# Designing a minibinder for isopentenyl phosphate kinase

How does a small protein grip a site rich in lysine and glycine? Charged side chains and exposed backbone are well served by water, so a binder must compensate for the water it displaces. This is the problem posed by our target, isopentenyl phosphate kinase from Mucorineae.

Target sequence: MSKIVIVKLGGAAITNKKSICEFAPESELSALLDQVAIAYEILKGAGHQLILVHGAGSFGHPQAVKYNLKSGWSSIRDRTYSLKGYAHIRSCLQILSQRIVSELERRDVPALTMSPIDYTETINCEETPTGEFLAMAARATRYLSLGFVPVLHGDAVLDQIRGCTILSGDIIMYQLTRLLPEVRRCVFITDVCGIYKCDPKVNAENNELIQHIKVGNIVEEELTNQQNDKMTVADVTGGMQGKVKWAKRMVSHSQHSLDAVICRWGTDDALDIMTLKAKLAPNARMTIFTKDSNLLNR

Starting binder, 77 residues: GIIFVSPNYDPSLMDEDYIYIYPDYESDDVPDLKYYDFETGEWVEVDYNDPDFYEEAADAYVEALESEGGLDAYLLN

Folding the sequences together gives this model.
């Protein structure tokens, strides 16, 4: 049975998030994209398909903050200022997307950019109904059927409530899992191996990597979210709480067996995960989210 | 002034004459700017409903990113 793997290239993996419009160091970016190209060939050889999503990183963060684009131009900001900011972030994101696609093309990966702004208009950002993503899913399906690798990304989009907003790659992955039942794994490529029990800066001696997080059914996860947004495991600073939220949501809401995995770029474990290797090493350094109670019984 | 800090910066080192801001990268696609509230001892999200403060925080953030060495050169640990 043909499966789809969605791989998200985190903004921290492809850019310098502490700067403006700066790529990650060349050797690191090259190593990551080499791994993606290898994963593509292995998946293709196994009859499986690949979708890529990449973060905005330093090509979006400064502009999104400067012009308050997440809240949009329905705020009290000058509309002319906001429109110029929107055009500016669009220009920056196009540079990032073009670089990723061109580097993949050089590695003989038939990658095609799908900028979310062209396929969806949101309705108050993450509250957007899944139906607003049908055109995006249809185009991705068309590309996959022809043998292409669709490359989506975090984007500045129009929004019916806010005027504009930032549509995150995490939301894009989630919505694709809702519309494409062949998706069986979502991989968050990041700069850490996964979710740790404690913040390593606070308690280094007791800080262990959590290899498996069991995800409850839809009702159990919704009750947890209503009570508080805290995880059953220790929160790791630096952007993981959002990834955990979306990873749990895509697993719990899937009608099919779907795993979500957080892992570190450039590792052998990341490649094994991206290629659906049948048996993971017992000491694999990653965090996998499943509905199953026991990772070894998968 | 505005001083950028890491999330684990020791509050006992803080001077109440400054505003301490921590950029929270919880989302890969947009950071949340949070300031330290000396009255509660909590990190509080910079509210866009206070547009003068939000704009000041956002401008300082971008200025730090534009400086030599980027944000890392300005971030206190």
């Amino acid at each position: 049975m043909s499966k789809i793997v969605i791989v998200k290239l985190g903004g921290a993996a492809i850019t310098n998030k502490k700067s403006i419009c700066e790529f990650a160091p060349e050797s690191e970016l090259s190593a990551l994209l080499d791994q993606v190209a290898i994963a593509y060939e292995i998946l293709k050889g196994a009859g499986h398909q690949l979708i890529l999503v990449h973060g905005a990183g330093s090509f979006g963060h400064p502009q999104a903050v400067k012009y308050n684009l997440k809240s949009g131009w329905s705020s009290i900001r000058d509309r002319t200022y906001s429109l110029k900011g929107y055009a500016h972030i669009r220009s920056c994101l196009q540079i990032l997307s073009q670089r990723i696609v061109s580097e993949l093309e050089r590695r003989d990966v038939p990658a095609l950019t799908m900028s979310p702004i062209d396929y969806t208009e949101t309705i108050n950002c993450e509250e957007t109904p899944t139906g607003e993503f049908l055109a995006m899913a249809a185009r991705a399906t068309r590309y996959l059927s022809l043998g292409f690798v669709p490359v989506l990304h975090g984007d500045a989009v129009l929004d019916q409530i806010r005027g504009c907003t930032i549509l995150s790659g995490d939301i894009i992955m989630y919505q694709l899992t809702r519309l494409l039942p062949e998706v069986r794994r979502c991989v968050f490529i990041t700069d850490v191996c996964g979710i740790y029990k404690c913040d390593p800066k606070v308690n280094a001696e007791n800080n262990e990597l959590i290899q498996h997080i069991k995800v409850g059914n839809i009702v159990e996860e919704e009750l947890t979210n209503q009570q508080n947004d805290k995880m059953t495991v220790a929160d790791v600073t630096g952007g993981m709480q959002g990834k955990v939220k979306w990873a749990k949501r895509m697993v719990s809401h899937s009608q099919h067996s779907l795993d979500a995995v957080i892992c570190r770029w450039g590792t052998d474990d990341a490649l094994d995960i991206m290629t659906l290797k049948a048996k993971l090493a017992p000491n694999a350094r990653m965090t996998i989210f499943t509905k199953d109670s026991n990772l070894l019984n998968r | 002034g505005i001083i950028f800090v890491s999330p684990n910066y020791d509050p006992s080192l803080m001077d109440e004459d400054y505003i301490y801001i921590y950029p929270d990268y919880e989302s890969d696609d947009v950071p949340d700017l949070k300031y330290y509230d000396f009255e509660t001892g909590e990190w509080v999200e910079v509210d866009y409903n206070d547009p003068d403060f939000y704009e000041e925080a956002a401008d300082a953030y971008v200025e730090a990113l534009e400086s030599e060495g980027g944000l890392d050169a300005y971030l206190l640990n």

All structures and outcomes here are computed predictions, with no experimental measurements behind them. Each variant carries mutations to the incumbent, the best binder so far.

## 1. Y54E

Q: Is Y54E expected to increase the binder's affinity for the target?

A: No, a decrease is expected. On the binder's helix, Y54 hydrogen-bonds to the backbone of target V65 and rests against target N68. Glutamate only grazes N68, which suggests it lacks the reach and surface of the ring. The starting design remains the incumbent.

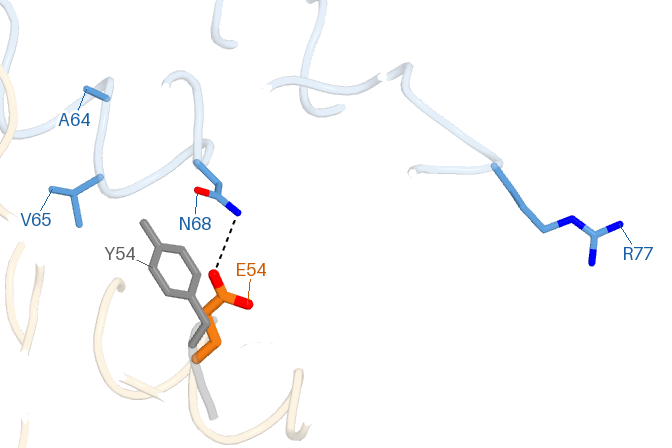
Binder Y54E near target A64, V65, N68 and R77, with the old side chain gray, the new one orange and target residues blue. Throughout, dashed lines are the polar contacts of just the one model drawn; only those that persist from model to model count as bonds in the text.

## 2. P31V

Q: What would you expect P31V to do to the strength of binding?

A: Probably strengthen it. Valine lies against target H61 and V65, as this loop's proline does. Nearby, binder Y25 gains hydrogen bonds to the backbone of target K17 and G239, although binder V30 loses contact with target A64. Removing proline's constraint may let the loop settle better. P31V is carried forward.

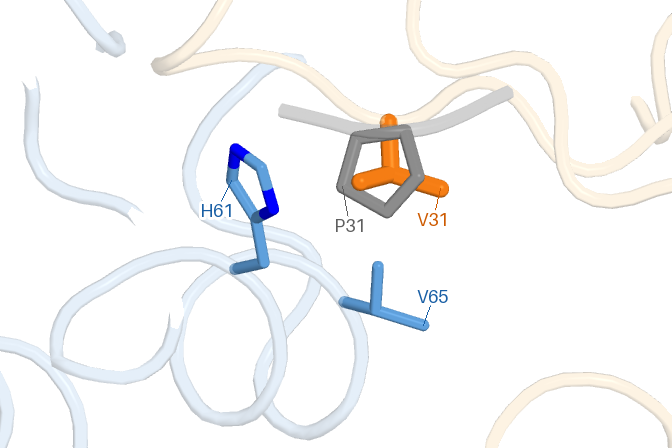
Binder P31V beside target H61 and V65.

## 3. Y54E in the P31V background

Q: Does Y54E now give the target a stronger partner than the incumbent?

A: No, a weaker one is predicted. This time glutamate hydrogen-bonds to target N68, but tyrosine's bond to the backbone of target V65 is again lost. The new polar contact apparently cannot replace what the ring provides. Y54 stays.

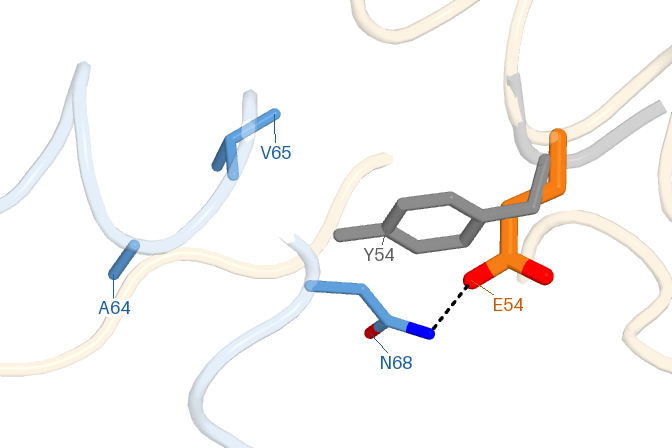
Binder Y54E with target A64, V65 and N68.

## 4. A58L/L71I/D72K

Q: How does A58L/L71I/D72K affect the thermodynamic favorability of binding?

A: It is predicted to drop sharply, and the variant cannot be placed reliably on the target. In the incumbent, helix residue A58 meets target V65, while loop residues L71 and D72 hold target K18 through a backbone hydrogen bond and a salt bridge, respectively. Charge repulsion or crowding could be responsible, but no mutation can be singled out. All are discarded.

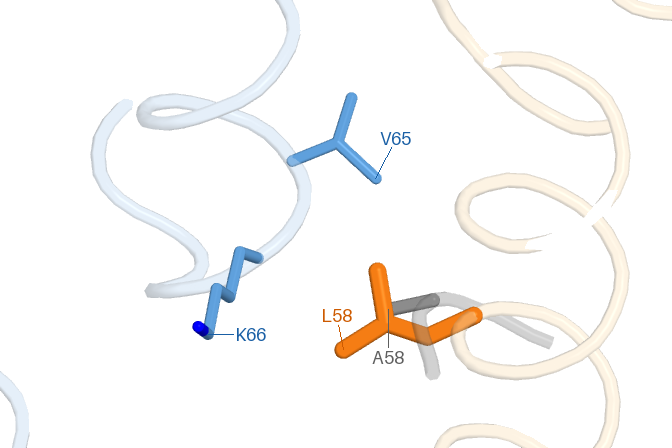
Binder A58L near target V65 and K66.

## 5. A58I

Q: How would binding shift if the binder took on A58I?

A: It is predicted to weaken. Isoleucine keeps alanine's contact with target V65 and also reaches K66, but binder Y25 loses its hydrogen bond to the backbone of target K17. Extra bulk on this helix face may nudge the binder out of position. Alanine is retained.

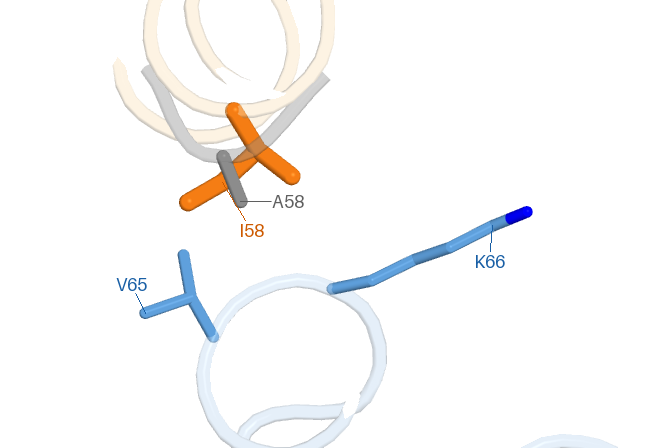
Binder A58I beside target V65 and K66.

## 6. Y25F/Y54R/L65R

Q: Following Y25F/Y54R/L65R, how does the binder compare with the incumbent?

A: It is predicted to bind far worse, with no dependable bound structure. The mutations remove the hydroxyls of binder Y25 and Y54, residues that hydrogen-bond to target backbone. They also put a positive charge where binder L65 nestles among target K18, S19, I20 and P62. Any of these changes could contribute, and none is kept.

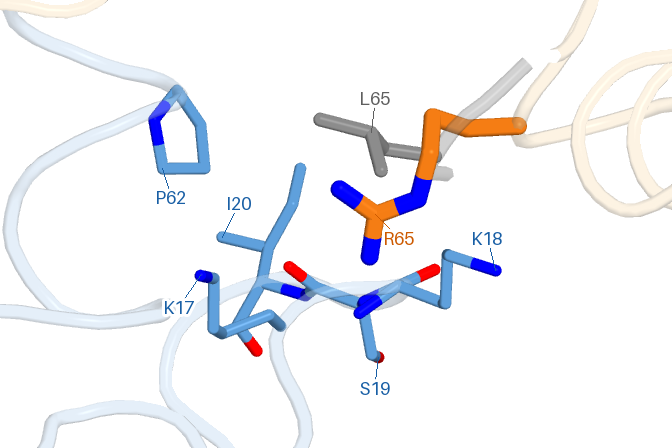
Binder L65R, with the variant overlaid on the earlier design's pose, near target K17, K18, S19, I20 and P62.

## 7. D28F

Q: Is D28F expected to raise affinity?

A: No, a large decrease is expected. In the binder's loop, D28 forms salt bridges with target K8 and K17 and hydrogen-bonds to the backbone of target G11 and G57. Phenylalanine lies against target K8, G10 and K243 but loses those bonds. A pocket of lysines and backbone amides probably needs a negative charge. D28 stays.

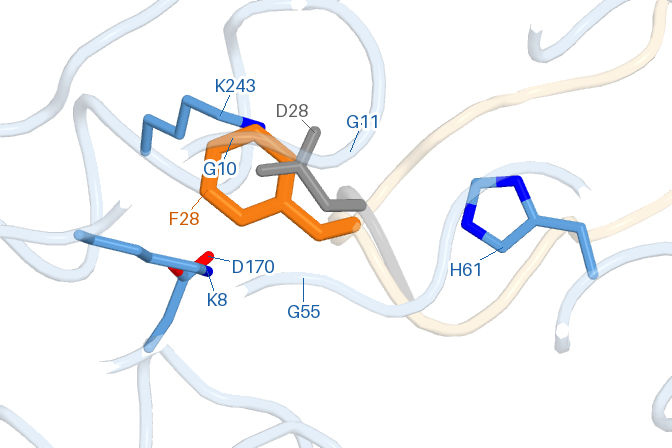
Binder D28F among target K8, G10, G11, H61 and K243.

## 8. S27L/D28Q/L71D

Q: What, if anything, should S27L/D28Q/L71D do to binding strength?

A: It is expected to weaken it greatly, and no trustworthy complex emerges. Binder S27 only skims the target in the incumbent, whereas D28 makes salt bridges and L71 leans on target K18. Neutralizing D28 is a plausible cause, though its effect cannot be separated from the others. The incumbent stands.

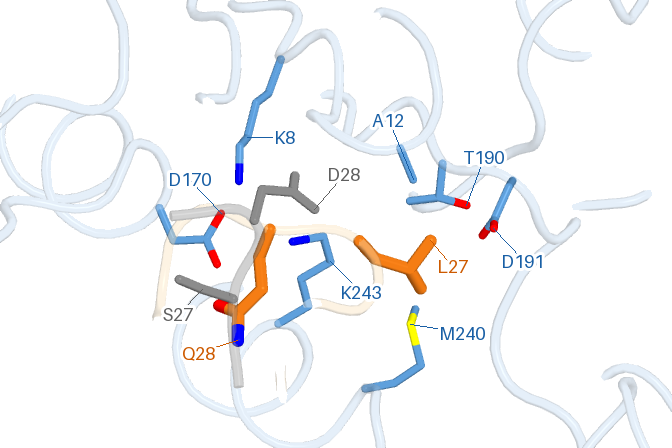
Binder S27L/D28Q near target K8, A12, D170, M240 and K243.

## 9. Y61F

Q: Does Y61F offer the target a stronger partner?

A: No, the prediction is a roughly equivalent one. Either ring on the binder's helix sits against target V65, so the hydroxyl seems to add little in this background. The incumbent keeps Y61.

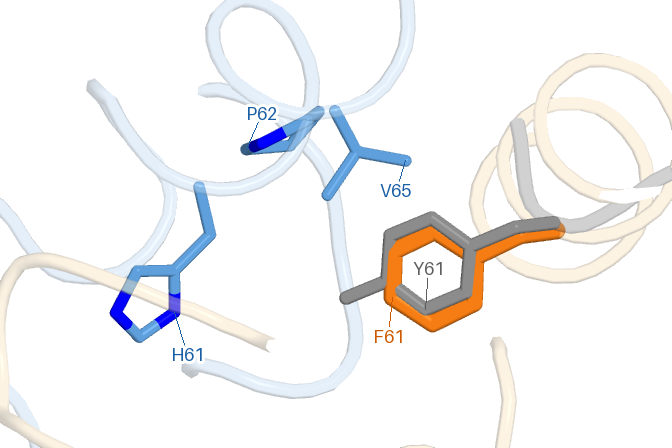
Binder Y61F beside target H61, P62 and V65.

## 10. V30Y

Q: How is the favorability of binding affected by V30Y?

A: It is predicted to go up. Both side chains at this loop position contact target K70 and I166, but a broad ring may cover their hydrocarbon surfaces better. Other loop contacts shift too: binder E26 gains a hydrogen bond to the backbone of target G242, while binder Y25 loses its bond to target G239. V30Y joins the incumbent.

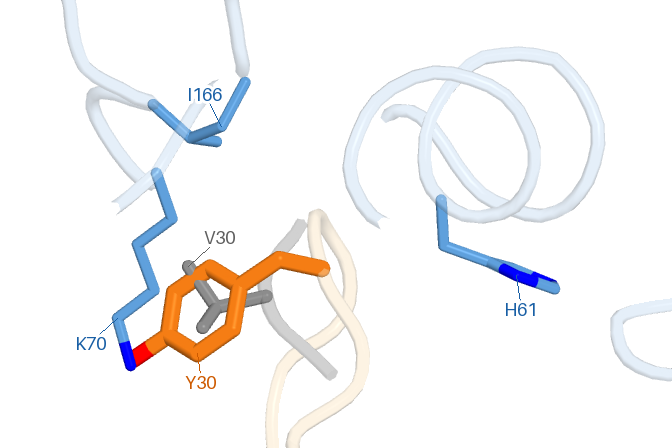
Binder V30Y with target H61, K70 and I166.

## 11. K34Y/Y48A/F53L

Q: How would binding shift with K34Y/Y48A/F53L?

A: It is expected to strengthen. Binder positions 34, on a strand, and 53, on the helix, make no lasting target contact before or after. Loop position 48 only brushes target N68, S71 and S75 either way, so direct contacts do not explain the gain. Elsewhere, binder E26 gains a salt bridge with target K243, and binder Y54 a hydrogen bond to target N68, suggesting an indirect effect. The mutations are kept together, their individual roles unknown.

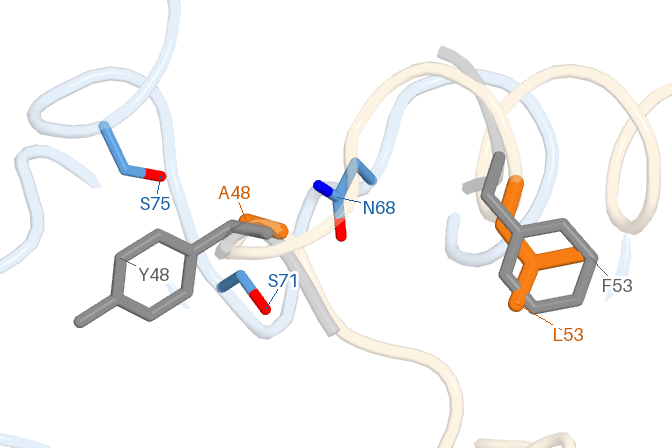
Binder Y48A/F53L, shown with target N68, S71 and S75.

## 12. D28E

Q: After D28E, how does the binder compare with the incumbent?

A: It is predicted to bind worse. Glutamate keeps the salt bridge to target K243 and adds a hydrogen bond to the backbone of target A12, but gives up the bridge to target K8. Binder E26 also loses its bridge to K243. Since the charge is unchanged, aspartate's shorter length probably fits better. D28 is retained.

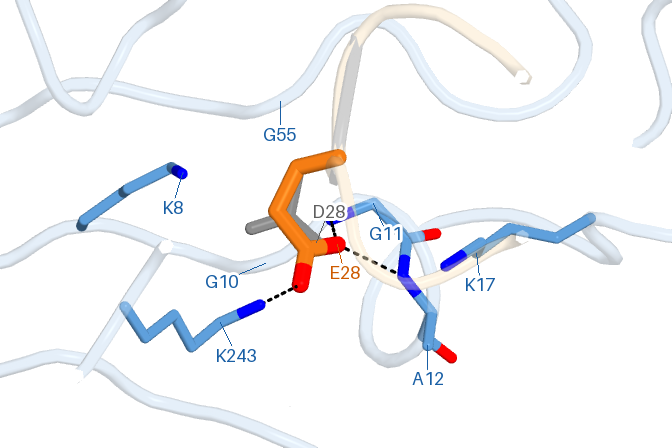
Binder D28E among target K8, G10, G11, A12 and K243.

## 13. Y30S

Q: Is Y30S expected to increase affinity?

A: No, a decrease is expected. Serine still touches target I166 but loses tyrosine's contact with target K70. With tyrosine ahead of both valine and serine, this position appears to reward a large packing surface. Y30 stays.

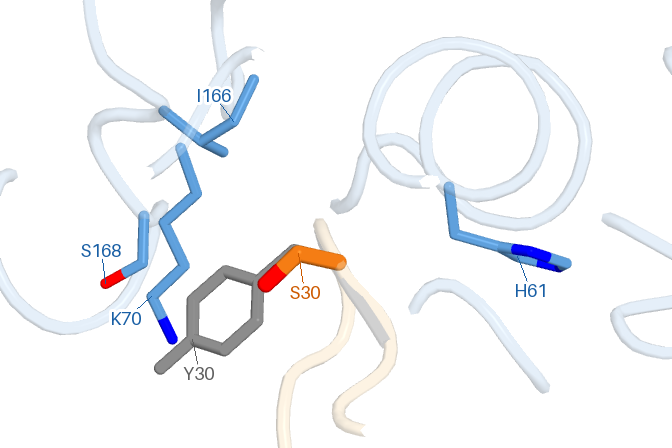
Binder Y30S near target H61, K70, I166 and S168.

## 14. P7V

Q: What would you expect P7V to do to binding?

A: Probably weaken it. This loop proline grazes target V233, and valine just as lightly touches target K18, so local contacts explain little. Farther away, binder E26 loses its salt bridge to target K243, and binder Y54 its hydrogen bond to target N68, although other hydrogen bonds form. Proline may help maintain the binder's shape here, and it is retained.

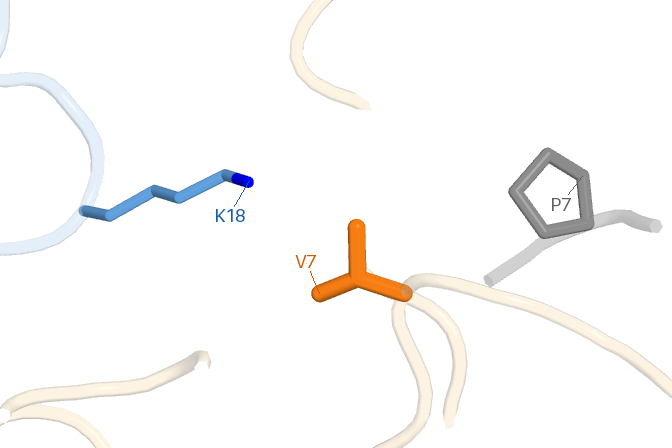
Binder P7V near target K18, with the old binder overlaid on the new pose.

## The best design

The best design is variant 11, which carries V30Y/P31V/K34Y/Y48A/F53L and is predicted to bind far better than the start.

Final sequence: GIIFVSPNYDPSLMDEDYIYIYPDYESDDYVDLYYYDFETGEWVEVDANDPDLYEEAADAYVEALESEGGLDAYLLN

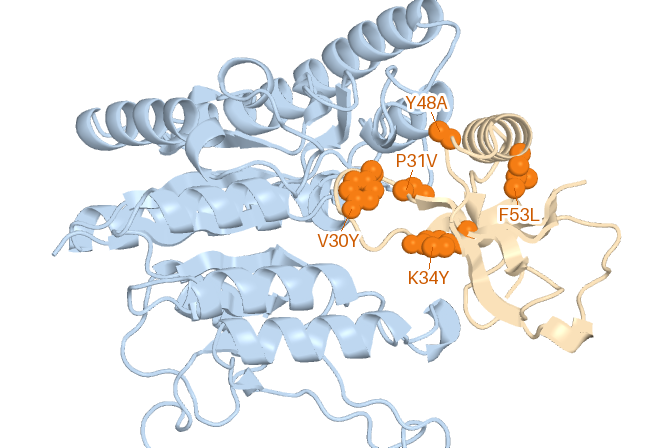
The final complex, with the target pale blue, the binder pale orange and side chains that differ from the start as orange spheres.

## What this target wants

The predictions favor an acidic binder loop set among the target's lysines and glycines. Aspartate at binder position 28, pairing with target K8 and K243, does better than glutamate and far better than phenylalanine. Binder E26 and D29 add hydrogen bonds to target backbone, though neither is varied. Further along the loop, the predictions prefer tyrosine at 30, against target K70 and I166, and valine over proline at 31.

On the binder's helix, they favor tyrosine at 54, a small alanine at 58 and either tested aromatic ring at 61, all around target V65. Binder L65, L71 and D72 gather around target K18. They are changed only in combinations, so keeping them is prudent, but their separate importance is unresolved.

The changes to avoid, on these predictions, are removing the charge or lengthening the side chain at binder position 28, shrinking 30, placing glutamate at 54, adding bulk at 58 and swapping P7 for valine.